# Fitting a minibinder to an acidic face of a TraR/DksA regulator

How can a binder satisfy a scatter of carboxylates while also covering the nonpolar side chains between them? Acidic groups need water or polar partners, whereas leucine and alanine favor burial. This is the problem posed by a site on a TraR/DksA family transcriptional regulator from Shewanella.

Target sequence: MSTTHIRHELSELEANLRKEIGALPPFLEAIGEHYASLSLAELIDKLAQTPLADHPLFCQLNKLDAAFCQLDLGLYGLCSDCEAEIETERLSQDPTEQRCASCAEHYQHEHRHELRLTH

Starting minibinder, 91 residues: GKKIIEKLIKLIEEYIELIEKAKSDEEAKELFEELVEKFAEISEEVDDDENDEIEYIRRRLKSLRRFPKKRFLIKVLKKILEMLEELAENQ

A model of the two together, with the target as the first chain:
């Protein structure tokens, strides 16, 4: 898949995520009316200082920013833990996936205790 | 200008060496947070007309917080260094 196709797919995801998080009532109170002009990084910085930092959509924004970062650096599709290529099926289901299946399973196993405690 | 970019290059080079010597991913992440803070301080010295490209690089540097492993963090920091070196050549 070409860099142009990947960037287009990530940009569509960004537009959808901005629409979803912008529909949340706490978002308007936290950010105000001019959020559309913020870069993704600026949006993340502002949301990080609000209760929305715990929201699942905020997690998705961070994964998206990391995916754009990897794309800009020529590293898209590499597992951030082991540097192996991430499985095509994983990327087709989530173009912002940062870990291959093996490393994702390992990460979940090592953080299983913490994940249960934070819920 | 180019003097500020050269300071940023030296800062990144210094922290790559420090992070390479880190004994854990946690220590590497602490050093990385120091790097982000110092990068921001130096970048504030840049004139407004040079700010966009350095601000873009600063934002990419902050995005690296998502990468938990020392070795991948070093890999992406080396890419950031390449971007700064190209910027310095174009000044």
């Amino acid at each position: 898949m070409s860099t142009t196709h990947i960037r287009h797919e990530l940009s569509e995801l960004e537009a959808n995520l901005r629409k979803e998080i912008g529909a949340l009532p706490p978002f308007l109170e936290a950010i105000g009316e001019h959020y559309a002009s913020l870069s993704l990084a600026e949006l993340i910085d502002k949301l990080a200082q609000t209760p929305l930092a715990d929201h699942p959509l905020f997690c998705q924004l961070n994964k998206l920013d990391a995916a754009f970062c990897q794309l800009d650096l020529g590293l898209y599709g590499l597992c951030s833990d082991c540097e192996a290529e991430i499985e095509t099926e994983r990327l087709s289901q989530d173009p912002t996936e940062q870990r291959c299946a093996s490393c994702a399973e390992h990460y979940q196993h090592e953080h299983r205790h913490e994940l249960r405690l934070t819920h | 200008g180019k003097k500020i970019i050269e300071k940023l290059i030296k800062l990144i080079e210094e922290y790559i060496e420090l992070i390479e010597k880190a004994k854990s991913d946690e220590e590497a992440k602490e050093l990385f947070e120091e790097l982000v803070e110092k990068f921001a301080e130096i970048s504030e010295e840049v004139d407004d007309d040079e700010n966009d490209e350095i601000e873009y690089i600063r934002r990419r540097l902050k995005s690296l917080r998502r990468f938990p492993k020392k070795r991948f963090l070093i890999k992406v920091l080396k890419k950031i260094l390449e971007m700064l070196e190209e910027l310095a050549e174009n000044q």

All structures here are models, and computation, not measurement, decides whether a substitution strengthens binding, weakens it or leaves it alone.

Initially, the binder's helix 3 forms salt bridges with target Asp45, Asp65 and Asp72. The following loop lies against target Ser80 and Asp81, and helix 4 covers target Leu73 and Leu75. Each mutant is made from, and compared with, the best design so far, called the baseline. Residues belong to the binder unless marked as the target's.

## Helix 3 and its neighbors

What does K62H+S63M+R66F+F72R do to the starting design?

Result: Predicted affinity is much lower. The mutant cannot be placed reliably, so its contacts are unknown. It gives up Lys62, which pairs with target Asp45, the hydrogen bonding groups of Ser63 and Arg66, and the Phe72 ring that rests against target Gln70 and Leu75. Any of these losses could contribute.

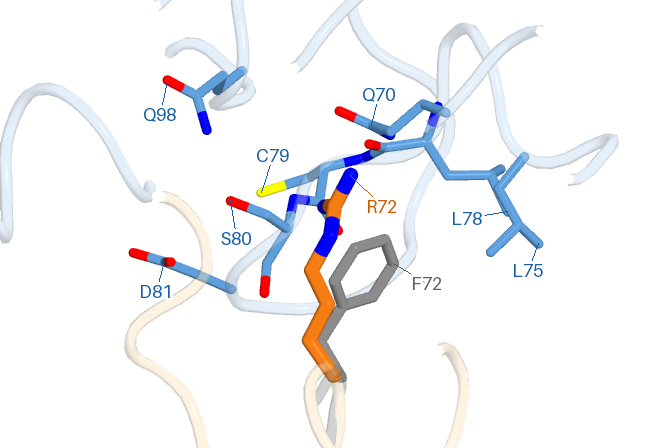
F72R, overlaid on the earlier pose near target Gln70, Leu75 and Ser80, with the old side chain gray, the new one orange and target residues blue. Throughout, dashed lines are the polar contacts of just the one model drawn; the text follows the consensus of the predictions, so the two can differ.

How does K62H+R66Q+F67I+R71L fare?

Result: It is a poorer predicted binder, with no dependable model of the complex. Removing basic side chains may weaken attraction to this acidic surface, and isoleucine may not replace the Phe67 ring against target Ala66, Gln70 and Ser80.

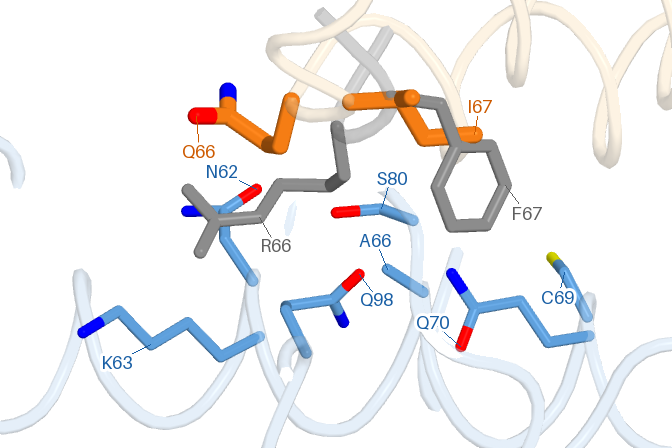
F67I and R66Q near target Asn62, Ala66, Gln70 and Gln98.

What follows from R60Y+K75L?

Result: The mutant is expected to be a stronger binder and becomes the baseline. Arg60 forms salt bridges with target Asp65 and Asp72; Tyr60 instead hydrogen bonds to target Asp72 and lies across target Cys69 and Leu73. In helix 4, leucine gives up Lys75's salt bridge to target Glu83 but still meets the target's own Leu75. Leu64 also gains contact with target Ala66 and Cys69. Better nonpolar burial plausibly outweighs the lost charge pairs, though neither substitution can be credited alone.

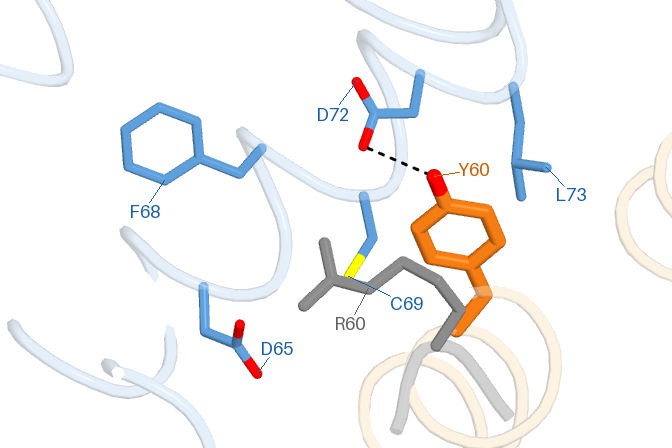
R60Y beside target Asp65, Cys69, Asp72 and Leu73.

Where does I12M+D52E+Y56A+R66N leave the design?

Result: Predicted affinity is higher, and all four substitutions are carried forward. Positions 12, 52 and 56 have no lasting hold on the target before or after, and Asn66 loses Arg66's hydrogen bond to target Asn62. The contacts do not explain the gain.

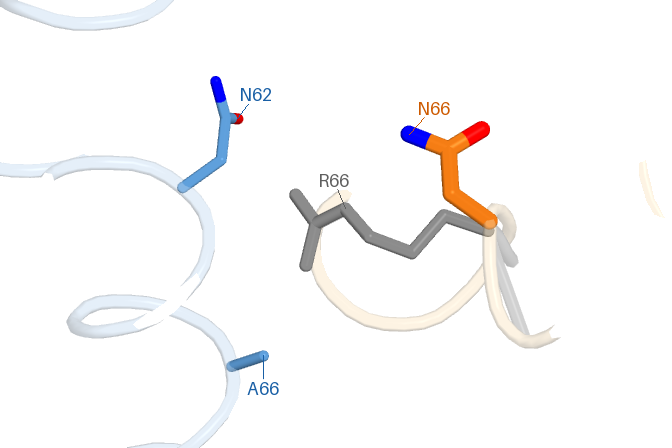
R66N near target Asn62 and Ala66.

## The loop and the helices before it

What is the effect of R59V+K69R+K79F?

Result: This is a much poorer predicted binder, and its position on the target is uncertain. Valine cannot reproduce Arg59's salt bridge to target Asp65, which is one possible cause. However, Lys69 against target Asp81 and Lys79 across the target leucines change at the same time.

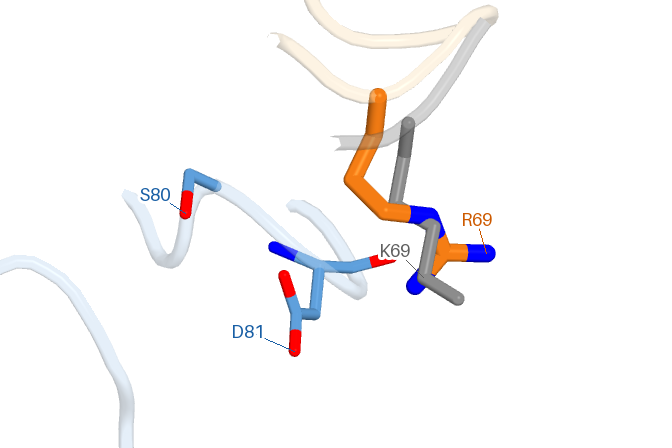
K69R, overlaid on the earlier pose, with target Ser80 and Asp81.

How does E33S+F67Y compare with the baseline?

Result: Predicted affinity is far lower. Phe67 sits against target Gln70, Ser80 and Gln98, whereas Tyr67 only grazes the last of these. The binder moves, and Tyr60 loses its hydrogen bond to target Asp72. The added hydroxyl may fit awkwardly in this setting, but an indirect effect of E33S in helix 2 is also possible.

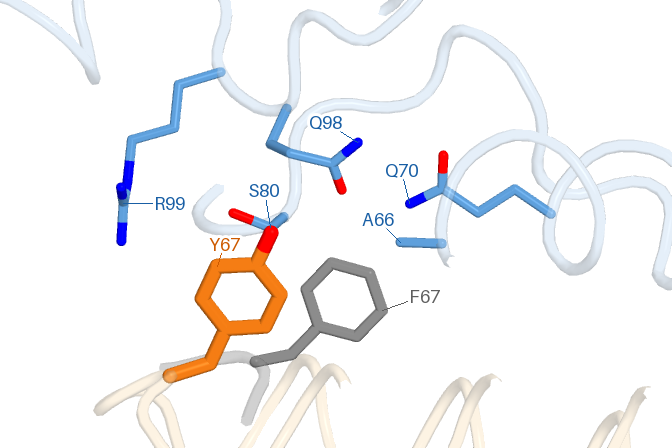
F67Y among target Gln70, Ser80 and Gln98.

What happens with F67Y+M83K?

Result: Predicted affinity is about unchanged, and the baseline stays. Tyr67 now leans on target Ser80 and Arg99, while Lys83 in helix 4 meets target Leu73 more fully than methionine does. As the binder repositions, Tyr60 switches its hydrogen bond from target Asp72 to target Gln70, and Lys62 loses its salt bridge. Gains and losses may cancel.

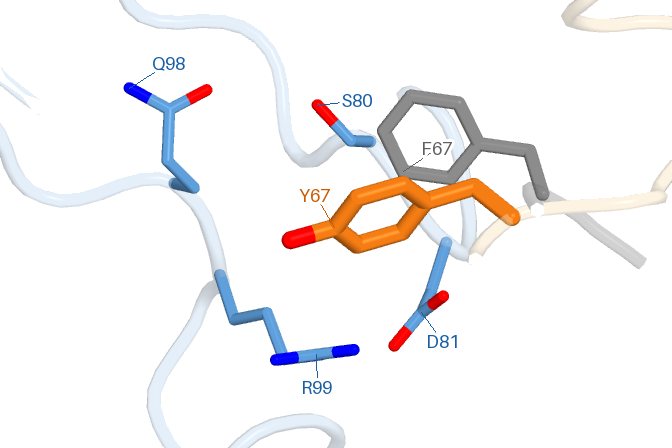
F67Y near target Ser80, Gln98 and Arg99, with the old binder overlaid on the new pose.

What does Y60T+K69N do?

Result: The mutant is expected to be a much weaker binder. Threonine keeps contact with target Leu73 but lacks tyrosine's reach to target Cys69 and Asp72, and Asn69 leaves target Asp81. The binder settles differently, breaking the salt bridges of Arg59 and Lys62. The Tyr60 ring may act as an anchor, although this pair does not isolate it.

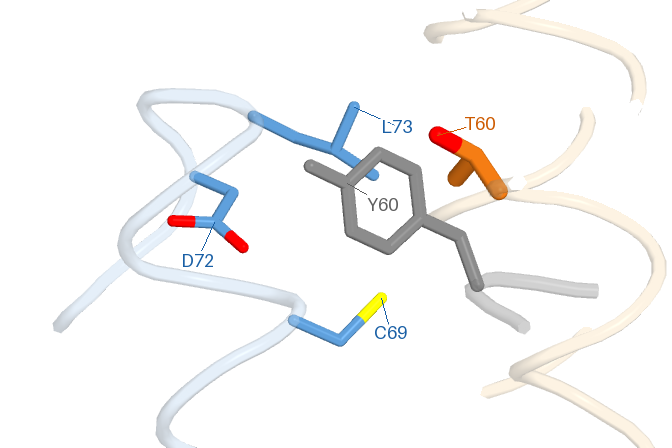
Y60T beside target Cys69, Asp72 and Leu73.

How does the design respond to E6K+S43A+I57N?

Result: Predicted affinity is lower. These positions, in helices 1, 2 and 3 respectively, engage the target in neither design. Even so, Ser63 loses its hydrogen bond to target Asp65 and Leu64 loses its packing, while other contacts form. Replacing nonpolar Ile57 might disturb the support for helix 3, but the contacts leave the cause open.

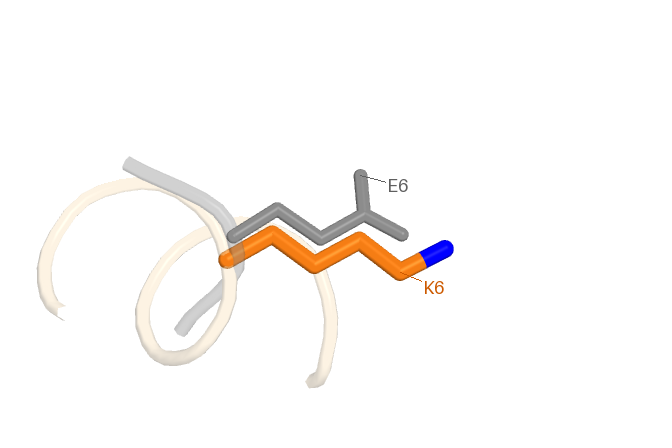
E6K, with no target residue near enough to draw.

What comes of E6K+F67Y?

Result: It is a far poorer predicted binder. Glu6 has no direct role at the interface, while Phe67 touches target Gln70, Ser80 and Gln98. With no trustworthy arrangement for the mutant, the effects of the charge reversal and the hydroxyl cannot be traced.

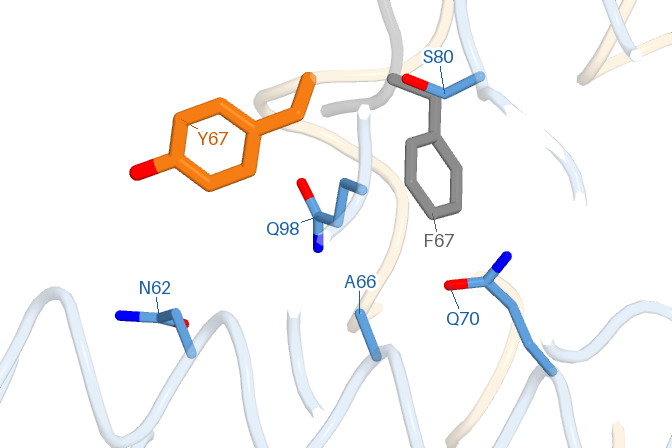
F67Y, overlaid on the earlier pose, near target Gln70, Ser80 and Gln98.

## Where the loop meets helix 4

How does P68G+K69I+L75N+V76L turn out?

Result: Predicted affinity is much lower. Asn75 meets target Glu83 instead of target Leu75, Ile69 only brushes target Asp81, and positions 68 and 76 remain marginal contacts. The binder is displaced, and Tyr60 and Ser63 lose their hydrogen bonds to target aspartates. A looser loop and the loss of leucine against leucine are both plausible causes.

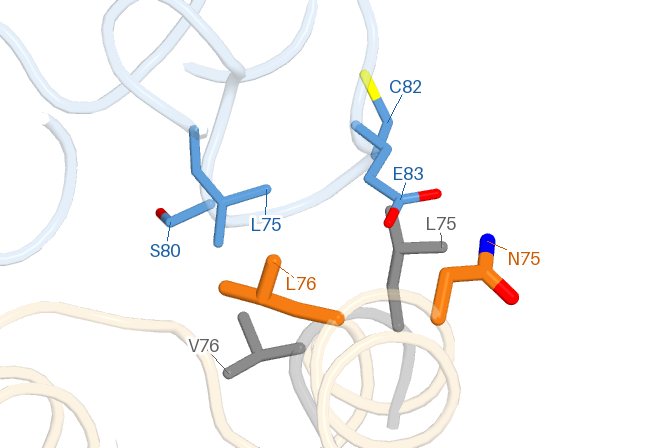
L75N and V76L near target Leu75, Ser80 and Glu83, with the old binder overlaid on the new pose.

What about P68H+F72R+L75F?

Result: The mutant is expected to be a far weaker binder, and no reliable binding mode emerges. In the baseline, Phe72 rests on target Ser80 and Leu75 on its target namesake. Arginine may suit the ring's place poorly despite the nearby acids, though losing the loop proline or enlarging position 75 could also matter.

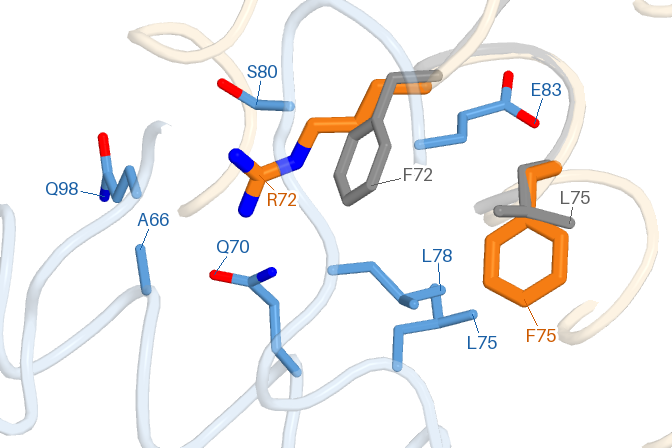
F72R and L75F, overlaid on the earlier pose, near target Gln70, Leu75, Ser80 and Glu83.

What is the outcome of R59L+F72L?

Result: This is a much poorer predicted binder whose placement is unresolved. Leucine cannot supply Arg59's charge opposite target Asp65, nor Phe72's flat face against target Ser80. Either loss, or both, may be responsible.

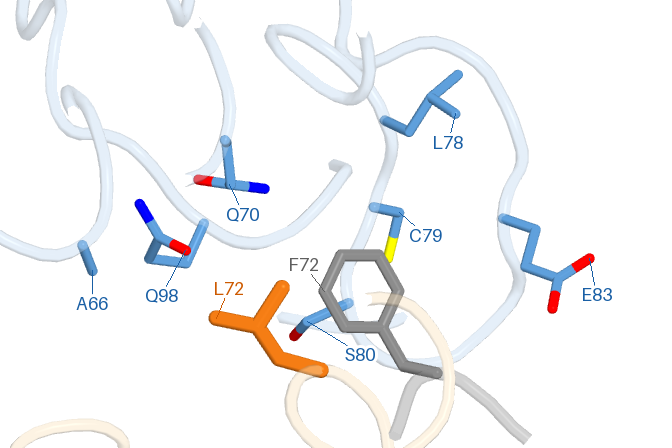
F72L among target Gln70, Leu78, Ser80 and Glu83.

## Across the faces of helices 3 and 4

How does K7E+E44K+L64A affect the design?

Result: It is a better predicted binder and becomes the baseline. Ala64 gives up Leu64's contact with target Ala66 and Cys69, and Phe67 leaves target Ser80. In exchange, Asn66 reaches target Asn62 and Ala66, and Phe72 reaches target Gln70. A smaller side chain may let its neighbors settle, but the charge reversals at positions 7 and 44, outside the interface, could contribute.

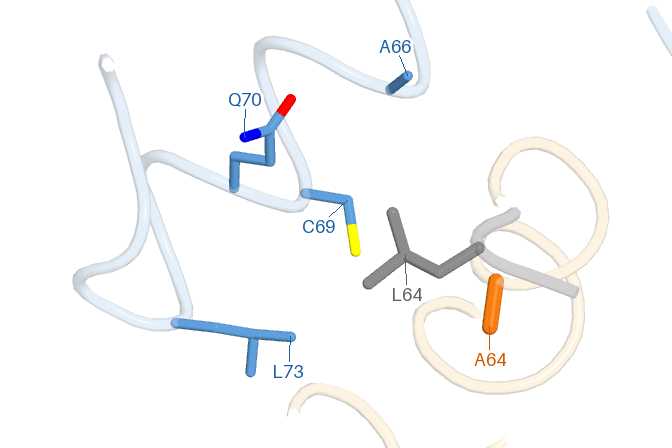
L64A opposite target Ala66, Cys69, Gln70 and Leu73.

What does K62M+V76I bring?

Result: Predicted affinity is essentially the same, so neither substitution is kept. Met62 forfeits the salt bridge to target Asp45, while Ile76 presses against target Leu73 and Leu75, which valine only skims. Tyr60 and Ile80 lose touch with target Leu73. The new packing may just offset these losses.

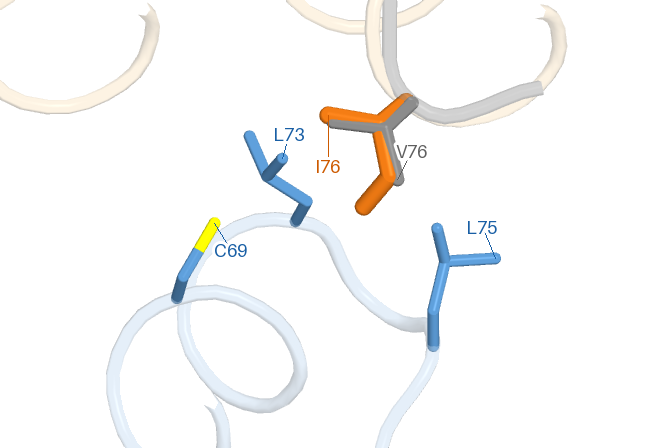
V76I beside target Cys69, Leu73 and Leu75.

How does F67Y+M83K fare on this baseline?

Result: Predicted affinity is higher, and both substitutions are kept. Where Phe67 rests against target Ala66 and Gln70, Tyr67 hydrogen bonds to that glutamine and contacts target Ser80. Lys83 lies along target Leu73, which methionine hardly reaches, and hydrogen bonds to the backbone of target Asp72. Ser63 loses its bond to target Asp65, but this time the binder stays in place. The same pair is neutral before K7E+E44K+L64A, so its value depends on the background, perhaps on room left by Ala64.

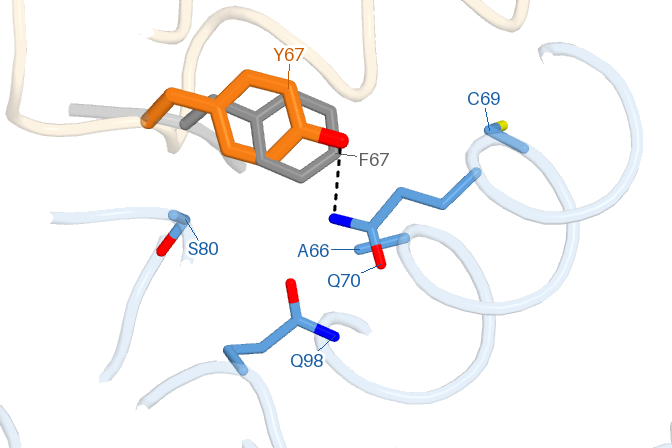
F67Y near target Ala66, Gln70 and Ser80.

What follows from S63W+N66Q+L75W?

Result: The mutant is expected to be a much weaker binder. Ser63 touches target Cys69, whereas Trp63 spreads over target Asn62, Lys63, Ala66 and Gln98. Trp75 adds target Leu78 to its partners, and Gln66 loses the hydrogen bond to target Asn62. The binder moves, parting Tyr60 from target Asp72 and breaking Tyr67's bond to target Gln70. The added bulk probably forces a less favorable alignment.

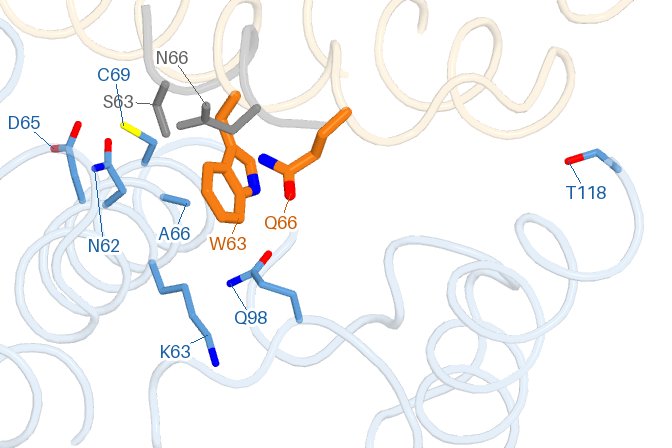
S63W and N66Q near target Asn62, Lys63, Ala66 and Gln98.

How does K62L+L75M compare?

Result: Predicted affinity is lower. Met75 keeps leucine's partners, target Leu75 and Glu83, while Leu62 loses the salt bridge to target Asp45. That loss is the likelier cause, and V76I may compensate for it in the earlier K62M mutant.

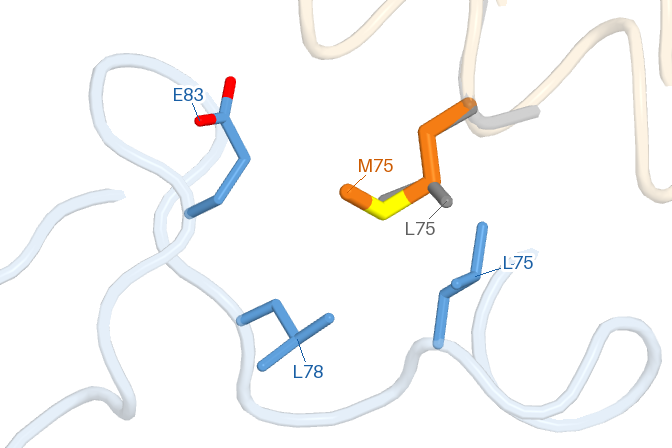
L75M beside target Leu75, Leu78 and Glu83.

## The whole interface

The best design combines R60Y+K75L, I12M+D52E+Y56A+R66N, K7E+E44K+L64A and F67Y+M83K. It is a far better predicted binder than the start, and its interface is modelled with confidence.

Its sequence: GKKIIEELIKLMEEYIELIEKAKSDEEAKELFEELVEKFAEISKEVDDDENEEIEAIRRYLKSARNYPKKRFLILVLKKILEKLEELAENQ

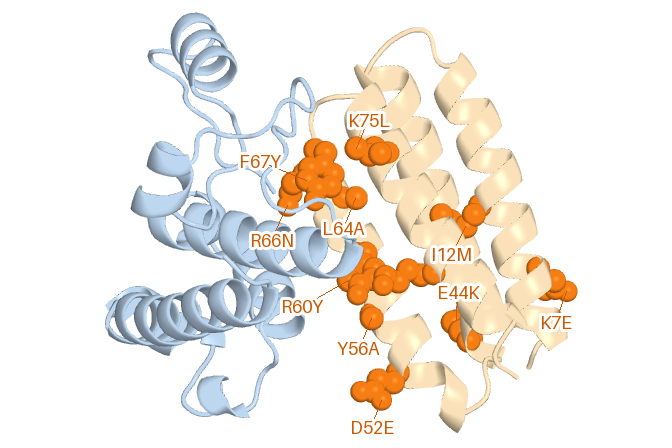
The final complex, with the target pale blue, the binder pale orange and side chains that differ from the start as orange spheres.

On helix 3, the predictions favor Tyr60, whose ring covers target Cys69 and Leu73 while it hydrogen bonds to target Asp72. Basic Arg59 and Lys62 answer target Asp65 and Asp45, and positions 63 and 64 are small.

In the loop, they favor an aromatic residue at 67, with tyrosine useful only in a suitable background, followed by Pro68 and by Lys69 beside target Asp81. On helix 4, they favor Phe72 against target Ser80, with Leu75, Ile80 and the carbon chains of Lys79 and Lys83 covering the target leucines. Arg71 pairs with target Glu83.

The predictions argue against tryptophans at 63 and 75 together, shrinking Tyr60, replacing Phe72, or trading the salt bridges at 59 and 62 for nonpolar side chains. Because these substitutions come in groups, each preference is an inference. Overall, the modelled site favors close nonpolar packing in the middle, with polar groups placed to meet the acids around it.